# Design review: a nanobody against VapC

A lone lysine stands out at this site on VapC, a tRNA(fMet)-specific endonuclease from Spirochaetales. It is the only basic residue in a patch of helices and loops rich in phenylalanine.

Target sequence: MNGKLIDTNVIIRFFKGETELFSLFDDMEQLYVSSISVGELMYGAELSKKSDFNRQNYFCFCEQMKILQPDLEVAKMYGKIKSNLKAKGRPIPENDIWIAATALAADLELVTADSDFENISGLCMVKI

Starting nanobody: EVQLVESGGRLVRTGGSLRLSCAASGFLLNIQAMGWFRQAPGKEREVVAAIRGYSEGTWHADSVKGRFTISRDNAKNTVYLQMNSLKPEDTAVYYCAASKSIDVENFEPDYWGQGTQVTVSS

Co-folded model of the target and the binder:
């Protein structure tokens, strides 16, 4: 594994101060976040009463990790994941497919609170 | 590694105002709160104010409520202490501090700055 990909819900819970998550953010392991997750955080900030404050906080936090963007290899993985989920009758939100594809293409362990990822073959994950 | 650099301490007259700044750098991902301590000559360090790093929440000691206000600018990784209506008993070295704990009411720092001297003359 080349490190950990941090899902959107983990960052939100960390910002709420869930202390059990603090060990995920030490400097011994490379941490990654998908630009899809950054987008979800930015959307949440836009809906909040203090949108400028929340937008800046999420952005500053995510910049301390390595932000990954979908490329051709992620897109190929997206197709495989989506077709497999369709065959199983287990659709998940589109953003989650892109996040999982990013983790698989980059050989990253996905850290998430979301059970939607449990049906994706080959995905290494830490469920919080 | 976390580094904290204070600035803005100086001599001011009783009743005056002063703003302290604390610039943070290094590995900040797990810093959940920042704040200010002060240490007057012959006394132990005491907490003055604390602020959450990523969410809303502040705390101020009773001795400074209504006079001091903590704030932050995360784009600059900087925390401020606005000090108004200064009194001679506010004379101290003021230390910036950072904590991995979100609890601003029981602010227990993991990292410390070098300190900046504030002197309030009669």
């Amino acid at each position: 594994m080349n490190g950990k990909l941090i899902d959107t819900n983990v960052i939100i819970r960390f910002f709420k101060g869930e202390t059990e998550l603090f060990s995920l953010f030490d400097d011994m392991e490379q941490l990654y976040v998908s630009s899809i997750s950054v987008g979800e955080l930015m959307y949440g900030a836009e809906l909040s009463k203090k949108s400028d404050f929340n937008r800046q906080n999420y952005f500053c936090f995510c910049e301390q990790m390595k932000i990954l963007q979908p490329d051709l290899e992620v897109a190929k993985m997206y197709g495989k994941i989506k077709s497999n989920l369709k065959a199983k009758g287990r659709p998940i939100p589109e953003n989650d497919i892109w996040i999982a594809a990013t983790a698989l293409a980059a050989d990253l362990e996905l850290v998430t609170a979301d059970s939607d990822f449990e049906n994706i073959s080959g995905l290494c994950m830490v469920k919080i | 590694e976390v580094q904290l650099v204070e600035s803005g301490g100086r001599l001011v007259r009783t009743g005056g105002s002063l703003r302290l700044s604390c610039a943070a750098s290094g590995f900040l991902l797990n810093i959940q709160a920042m704040g200010w301590f002060r240490q007057a000559p012959g006394k132990e360090r005491e907490v003055v104010a604390a602020i959450r790093g990523y969410s809303e929440g502040t705390w101020h000691a009773d001795s400074v409520k209504g006079r001091f206000t903590i704030s932050r600018d995360n784009a600059k990784n900087t925390v401020y202490l606005q000090m108004n209506s200064l009194k001679p008993e506010d004379t101290a070295v003021y230390y910036c501090a950072a904590s991995k704990s979100i609890d601003v009411e029981n602010f227990e720092p993991d990292y410390w700055g070098q300190g900046t001297q504030v002197t309030v003359s009669s």

Numbering runs sequentially along each chain, without an antibody scheme, making that lysine target K50. All mutations are in the binder, and each variant is compared with the baseline, the best design so far. The structures and effects described here are computed predictions, plausible but untested by experiment.

## 1. Y54→E

If Y54→E is made, the binder is predicted to bind the target worse. An aromatic ring in CDR2 gives way to a negative charge. Neither this variant nor the starting design can be placed reliably on VapC, so contacts cannot explain the loss.

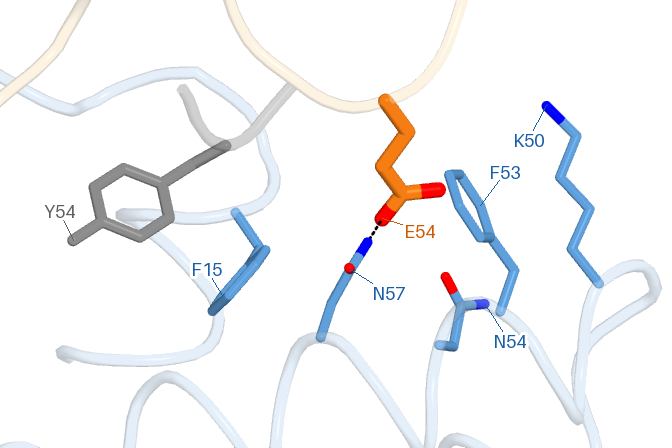
Y54→E near target F15, K50 and F53, with the old binder laid onto the new pose (old side chain gray, new orange, target residues blue). Only one of the repeated predictions is pictured each time, with dashes for its possible hydrogen bonds; only those that persist from model to model count as bonds in the text.

## 2. Y54→V

In the Y54→V variant, the modelled interaction is weakened. Valine is uncharged but small, which hints that the missing ring matters, although there is again no dependable pose to check.

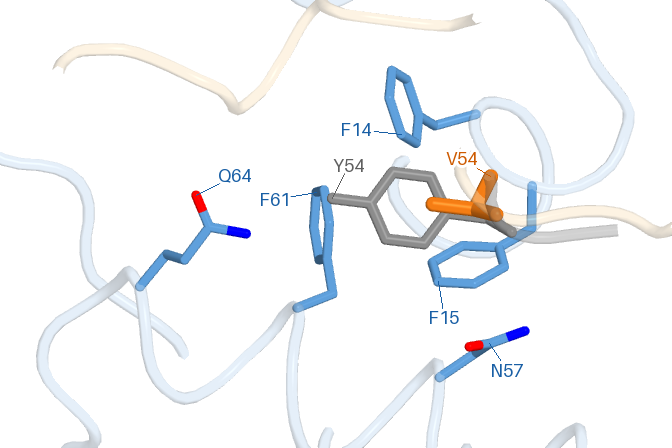
Y54→V beside target F14, F15 and F61.

## 3. Q32→M

By the predictions, Q32→M appears to compromise binding. A polar amide in CDR1 becomes a nonpolar thioether. The binder's placement stays uncertain, leaving the cause open, and the starting design remains the baseline.

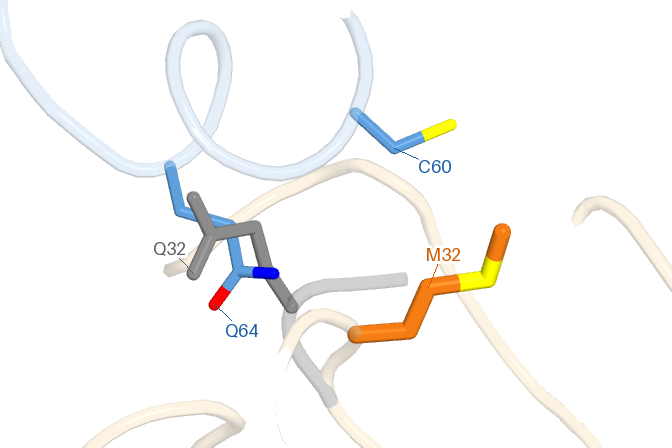
Q32→M near target C60 and Q64, with the old binder laid onto the new pose.

## 4. L29→V/S55→Q

With L29→V/S55→Q, the binder is expected to bind better, and it now takes a well-defined pose. In CDR1, V29 nestles against target F22, L31, F61 and Q64, while Q55 in CDR2 only grazes target F14, F15 and F53.

Compact valine may fit this largely hydrophobic surface better than leucine, but the mutations arrive together and neither can take sole credit. Both enter the baseline.

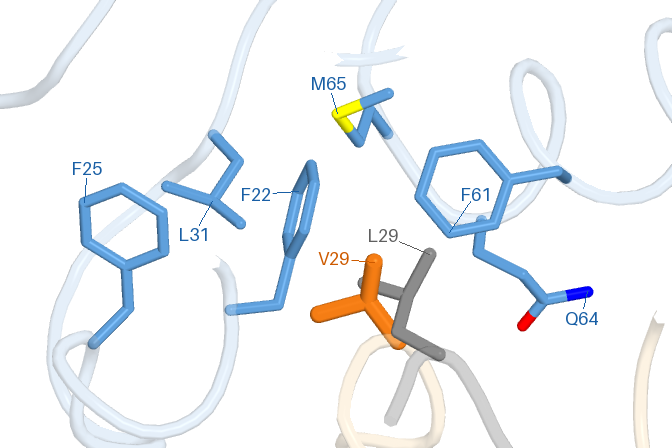
L29→V among target F22, L31, F61 and Q64.

## 5. F27→D

In the F27→D variant, the predicted interaction is greatly weakened. The baseline's F27, in CDR1, rests against target D26, D27 and L31, and without it the pose becomes unreliable. Aspartate probably both gives up the nonpolar contact with the leucine and repels the target's acidic loop.

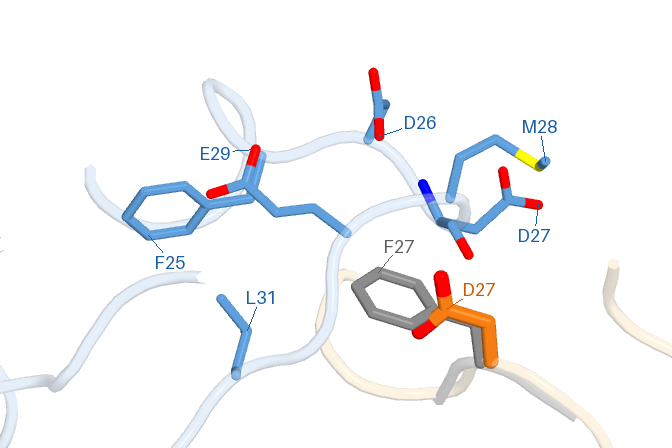
F27→D laid onto the earlier pose, near target D26, D27 and L31.

## 6. Q32→M

On the current baseline, Q32→M appears to reduce computed binding. Binder Q32 lies against target F14 and T19, whereas the methionine variant has no clear placement. Methionine has now cost something in both backgrounds, suggesting that a polar group suits this spot beside the target's threonine.

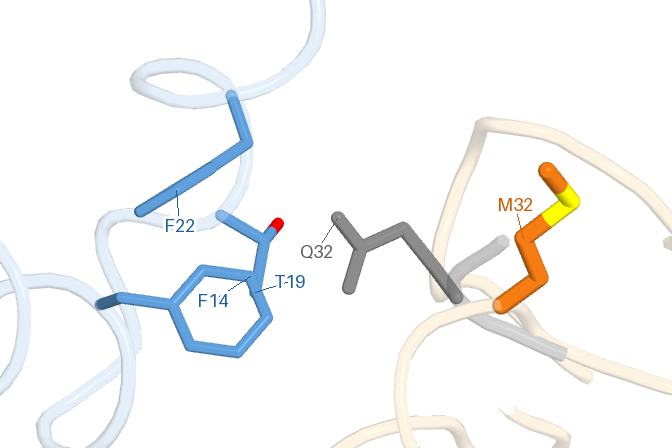
Q32→M laid onto the earlier pose, near target F14, T19 and F22.

## 7. Q55→R/E56→D

If Q55→R/E56→D is made, the binder is predicted to bind far worse. In the baseline's CDR2, Q55 makes only light contact, but E56 forms a salt bridge with target K50 and leans on target F53. The variant has no trustworthy pose. Aspartate keeps the charge but may be too short for the bridge, while arginine brings a positive charge toward the lysine's side of the site.

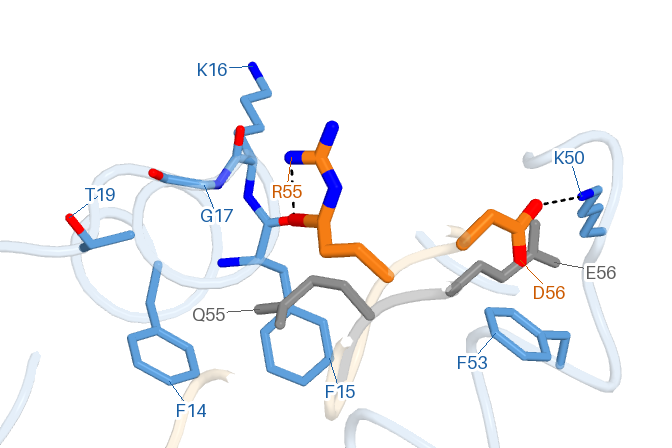
Q55→R/E56→D near target F14, F15, K50 and F53.

## 8. Q55→R

With Q55→R alone, the modelled interaction is weakened. Glutamine's glancing contact with target F14, F15 and F53 gives way to an uncertain pose, perhaps because a long, charged side chain is hard to fit there. The loss is smaller than in variant 7, implying that E56→D adds its own cost in that pair.

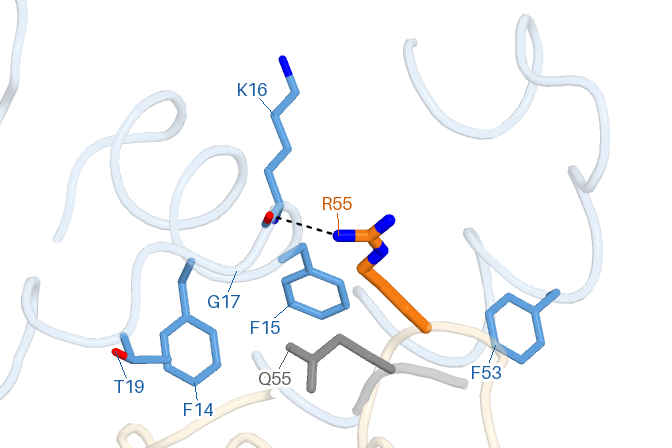
Q55→R beside target F14, F15, K16 and F53.

## 9. Y54→I

As computed, Y54→I appears to compromise binding severely. Binder Y54 sits against target F14, F15 and F61, with a backbone hydrogen bond to target N57. The isoleucine variant cannot be placed with confidence. Hydrophobicity alone seems insufficient, since a branched side chain lacks the broad, flat face that suits a cluster of rings.

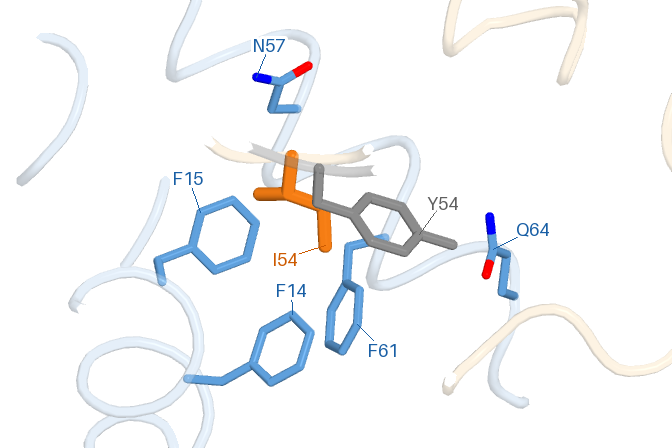
Y54→I among target F14, F15, N57 and F61.

## 10. V29→S/Y54→M

With V29→S/Y54→M, the binder is expected to bind much worse, and its pose is no longer defined. Serine puts a hydroxyl where valine meets target F22, L31 and F61, and methionine removes the ring beside target F14 and F15. Either change could be responsible.

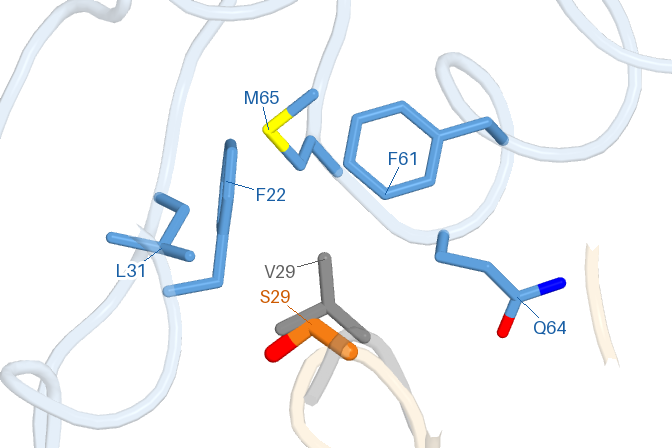
V29→S laid onto the earlier pose, near target F22, L31 and F61.

## 11. Y54→M/E56→D

In the Y54→M/E56→D variant, the predicted interaction is sharply weakened. The binder loses its ring among the target's phenylalanines and shortens the side chain that reaches target K50, and no reliable pose remains. These effects cannot be separated. The baseline is still variant 4.

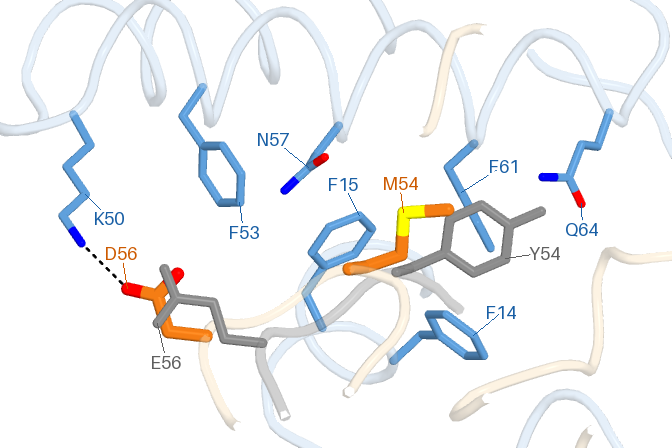
Y54→M/E56→D near target F14, F15, K50, F53 and F61.

## 12. Y54→W

By the predictions, Y54→W appears to boost binding greatly. Tryptophan keeps tyrosine's contacts with target F14, F15 and F61 and the backbone hydrogen bond to target N57, and it also reaches target C60 and Q64. The larger ring system probably covers more of this helical surface while preserving the aromatic packing. W54 joins the baseline.

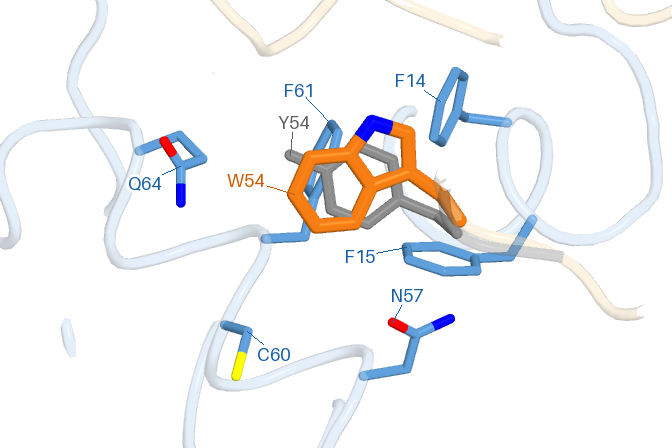
Y54→W among target F14, F15, C60, F61 and Q64.

## 13. F27→N

If F27→N is made, the binder is predicted to bind worse. In this baseline F27 contacts target L31, whereas asparagine hydrogen-bonds to the backbone of target D27 and E29. Elsewhere, binder K100 gains a salt bridge with target D27, but binder E56 loses its packing against target K50 and F53. The new polar contacts apparently do not repay the lost packing, perhaps because they must compete with water.

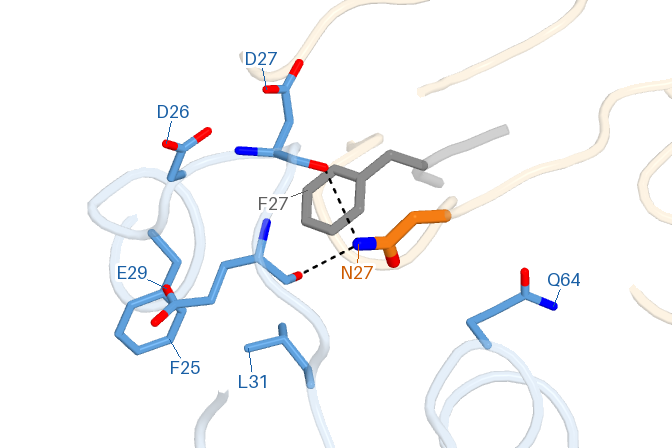
F27→N beside target D27, E29 and L31.

## 14. W54→S

In the W54→S variant, the modelled interaction is much weaker, and the binder's position becomes uncertain. Serine is too small to span the surface that tryptophan covers, from target F14 and F15 to F61 and Q64. This fits the inference that binder position 54 needs a large aromatic.

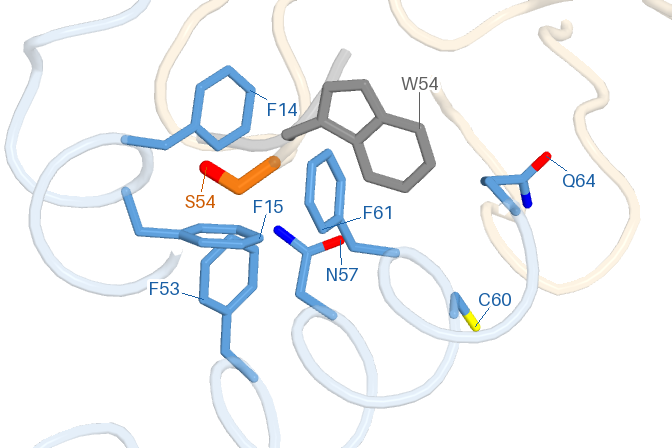
W54→S laid onto the earlier pose, near target F14, F15, F61 and Q64.

## 15. V29→E/I102→Y

As computed, V29→E/I102→Y appears to damage binding badly, leaving no dependable pose. Binder V29 lies against target F22, F61 and Q64, where burying a charge is likely to be costly. In CDR3, I102 only brushes target T19, but a bulkier tyrosine could also interfere, so the blame cannot be assigned.

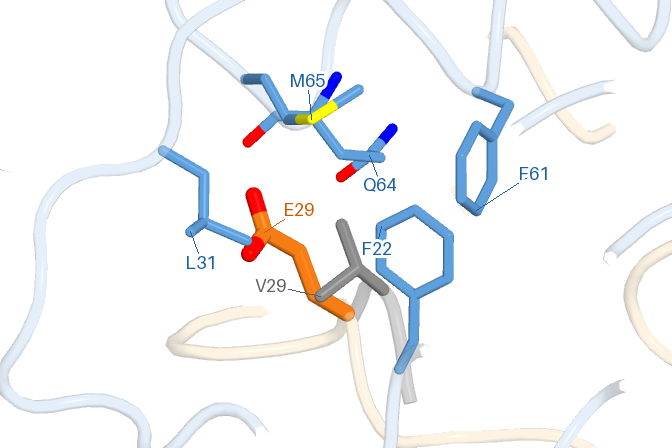
V29→E laid onto the earlier pose, near target F22, F61 and Q64.

## 16. N30→G/E56→Y

With N30→G/E56→Y, the binder is expected to bind far worse, and its placement is unresolved. Glycine removes the side chain that touches target F22 and may loosen CDR1, while tyrosine cannot form the salt bridge with target K50. Either or both may matter. Variant 12 remains the baseline.

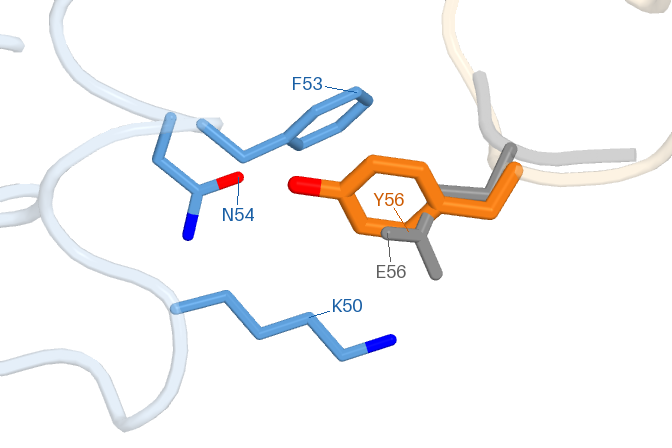
E56→Y laid onto the earlier pose, near target K50, F53 and N54.

## 17. N30→I

In the N30→I variant, the predicted interaction is greatly strengthened. Where asparagine touches target F22, isoleucine settles against target S23 and F25. Binder F27 also gains contact with target F25, and backbone hydrogen bonds form from binder E1 to target D27 and from binder K100 to target S23. A nonpolar side chain here plausibly seats CDR1 more snugly against the target loop. I30 is kept.

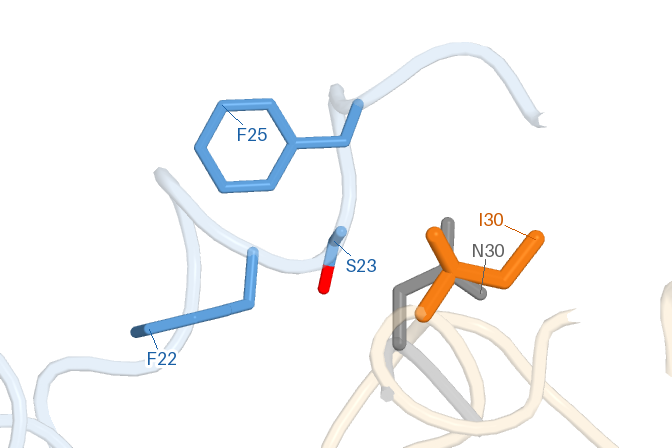
N30→I beside target F22, S23 and F25.

## The resulting design

The best design is variant 17, which carries L29→V/N30→I/Y54→W/S55→Q. It has a confidently modelled interface and is predicted to bind far better than the start.

Final sequence: EVQLVESGGRLVRTGGSLRLSCAASGFLVIIQAMGWFRQAPGKEREVVAAIRGWQEGTWHADSVKGRFTISRDNAKNTVYLQMNSLKPEDTAVYYCAASKSIDVENFEPDYWGQGTQVTVSS

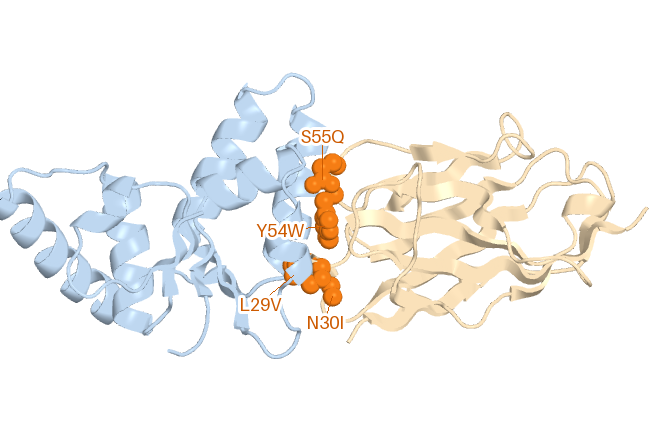
The final complex, with VapC pale blue, the binder pale orange and side chains that differ from the start as orange spheres.

## What VapC wants from a binder

The predictions favor hydrophobic cover for the target's phenylalanines, supplied by CDR1 and CDR2. The clearest preferences are a large aromatic at binder position 54, with tryptophan the best tried, and isoleucine at 30, against target S23 and F25. Phenylalanine is favored at 27, beside target L31. A compact nonpolar residue seems to suit 29, though that position is only ever changed alongside another.

Polar residues complete the modelled interface. Binder E56 pairs with target K50, binder Q32 hydrogen-bonds to target S23, and binder Q55 to the backbone of target F14. From the framework, N74 hydrogen-bonds to target N57.

The predictions disfavor nonaromatic residues at binder position 54, small polar or acidic ones at 27, methionine at 32 and arginine at 55. Paired mutations also caution, less firmly, against making 29 polar or replacing E56. New hydrogen bonds look like a poor trade here when they come at the expense of packing.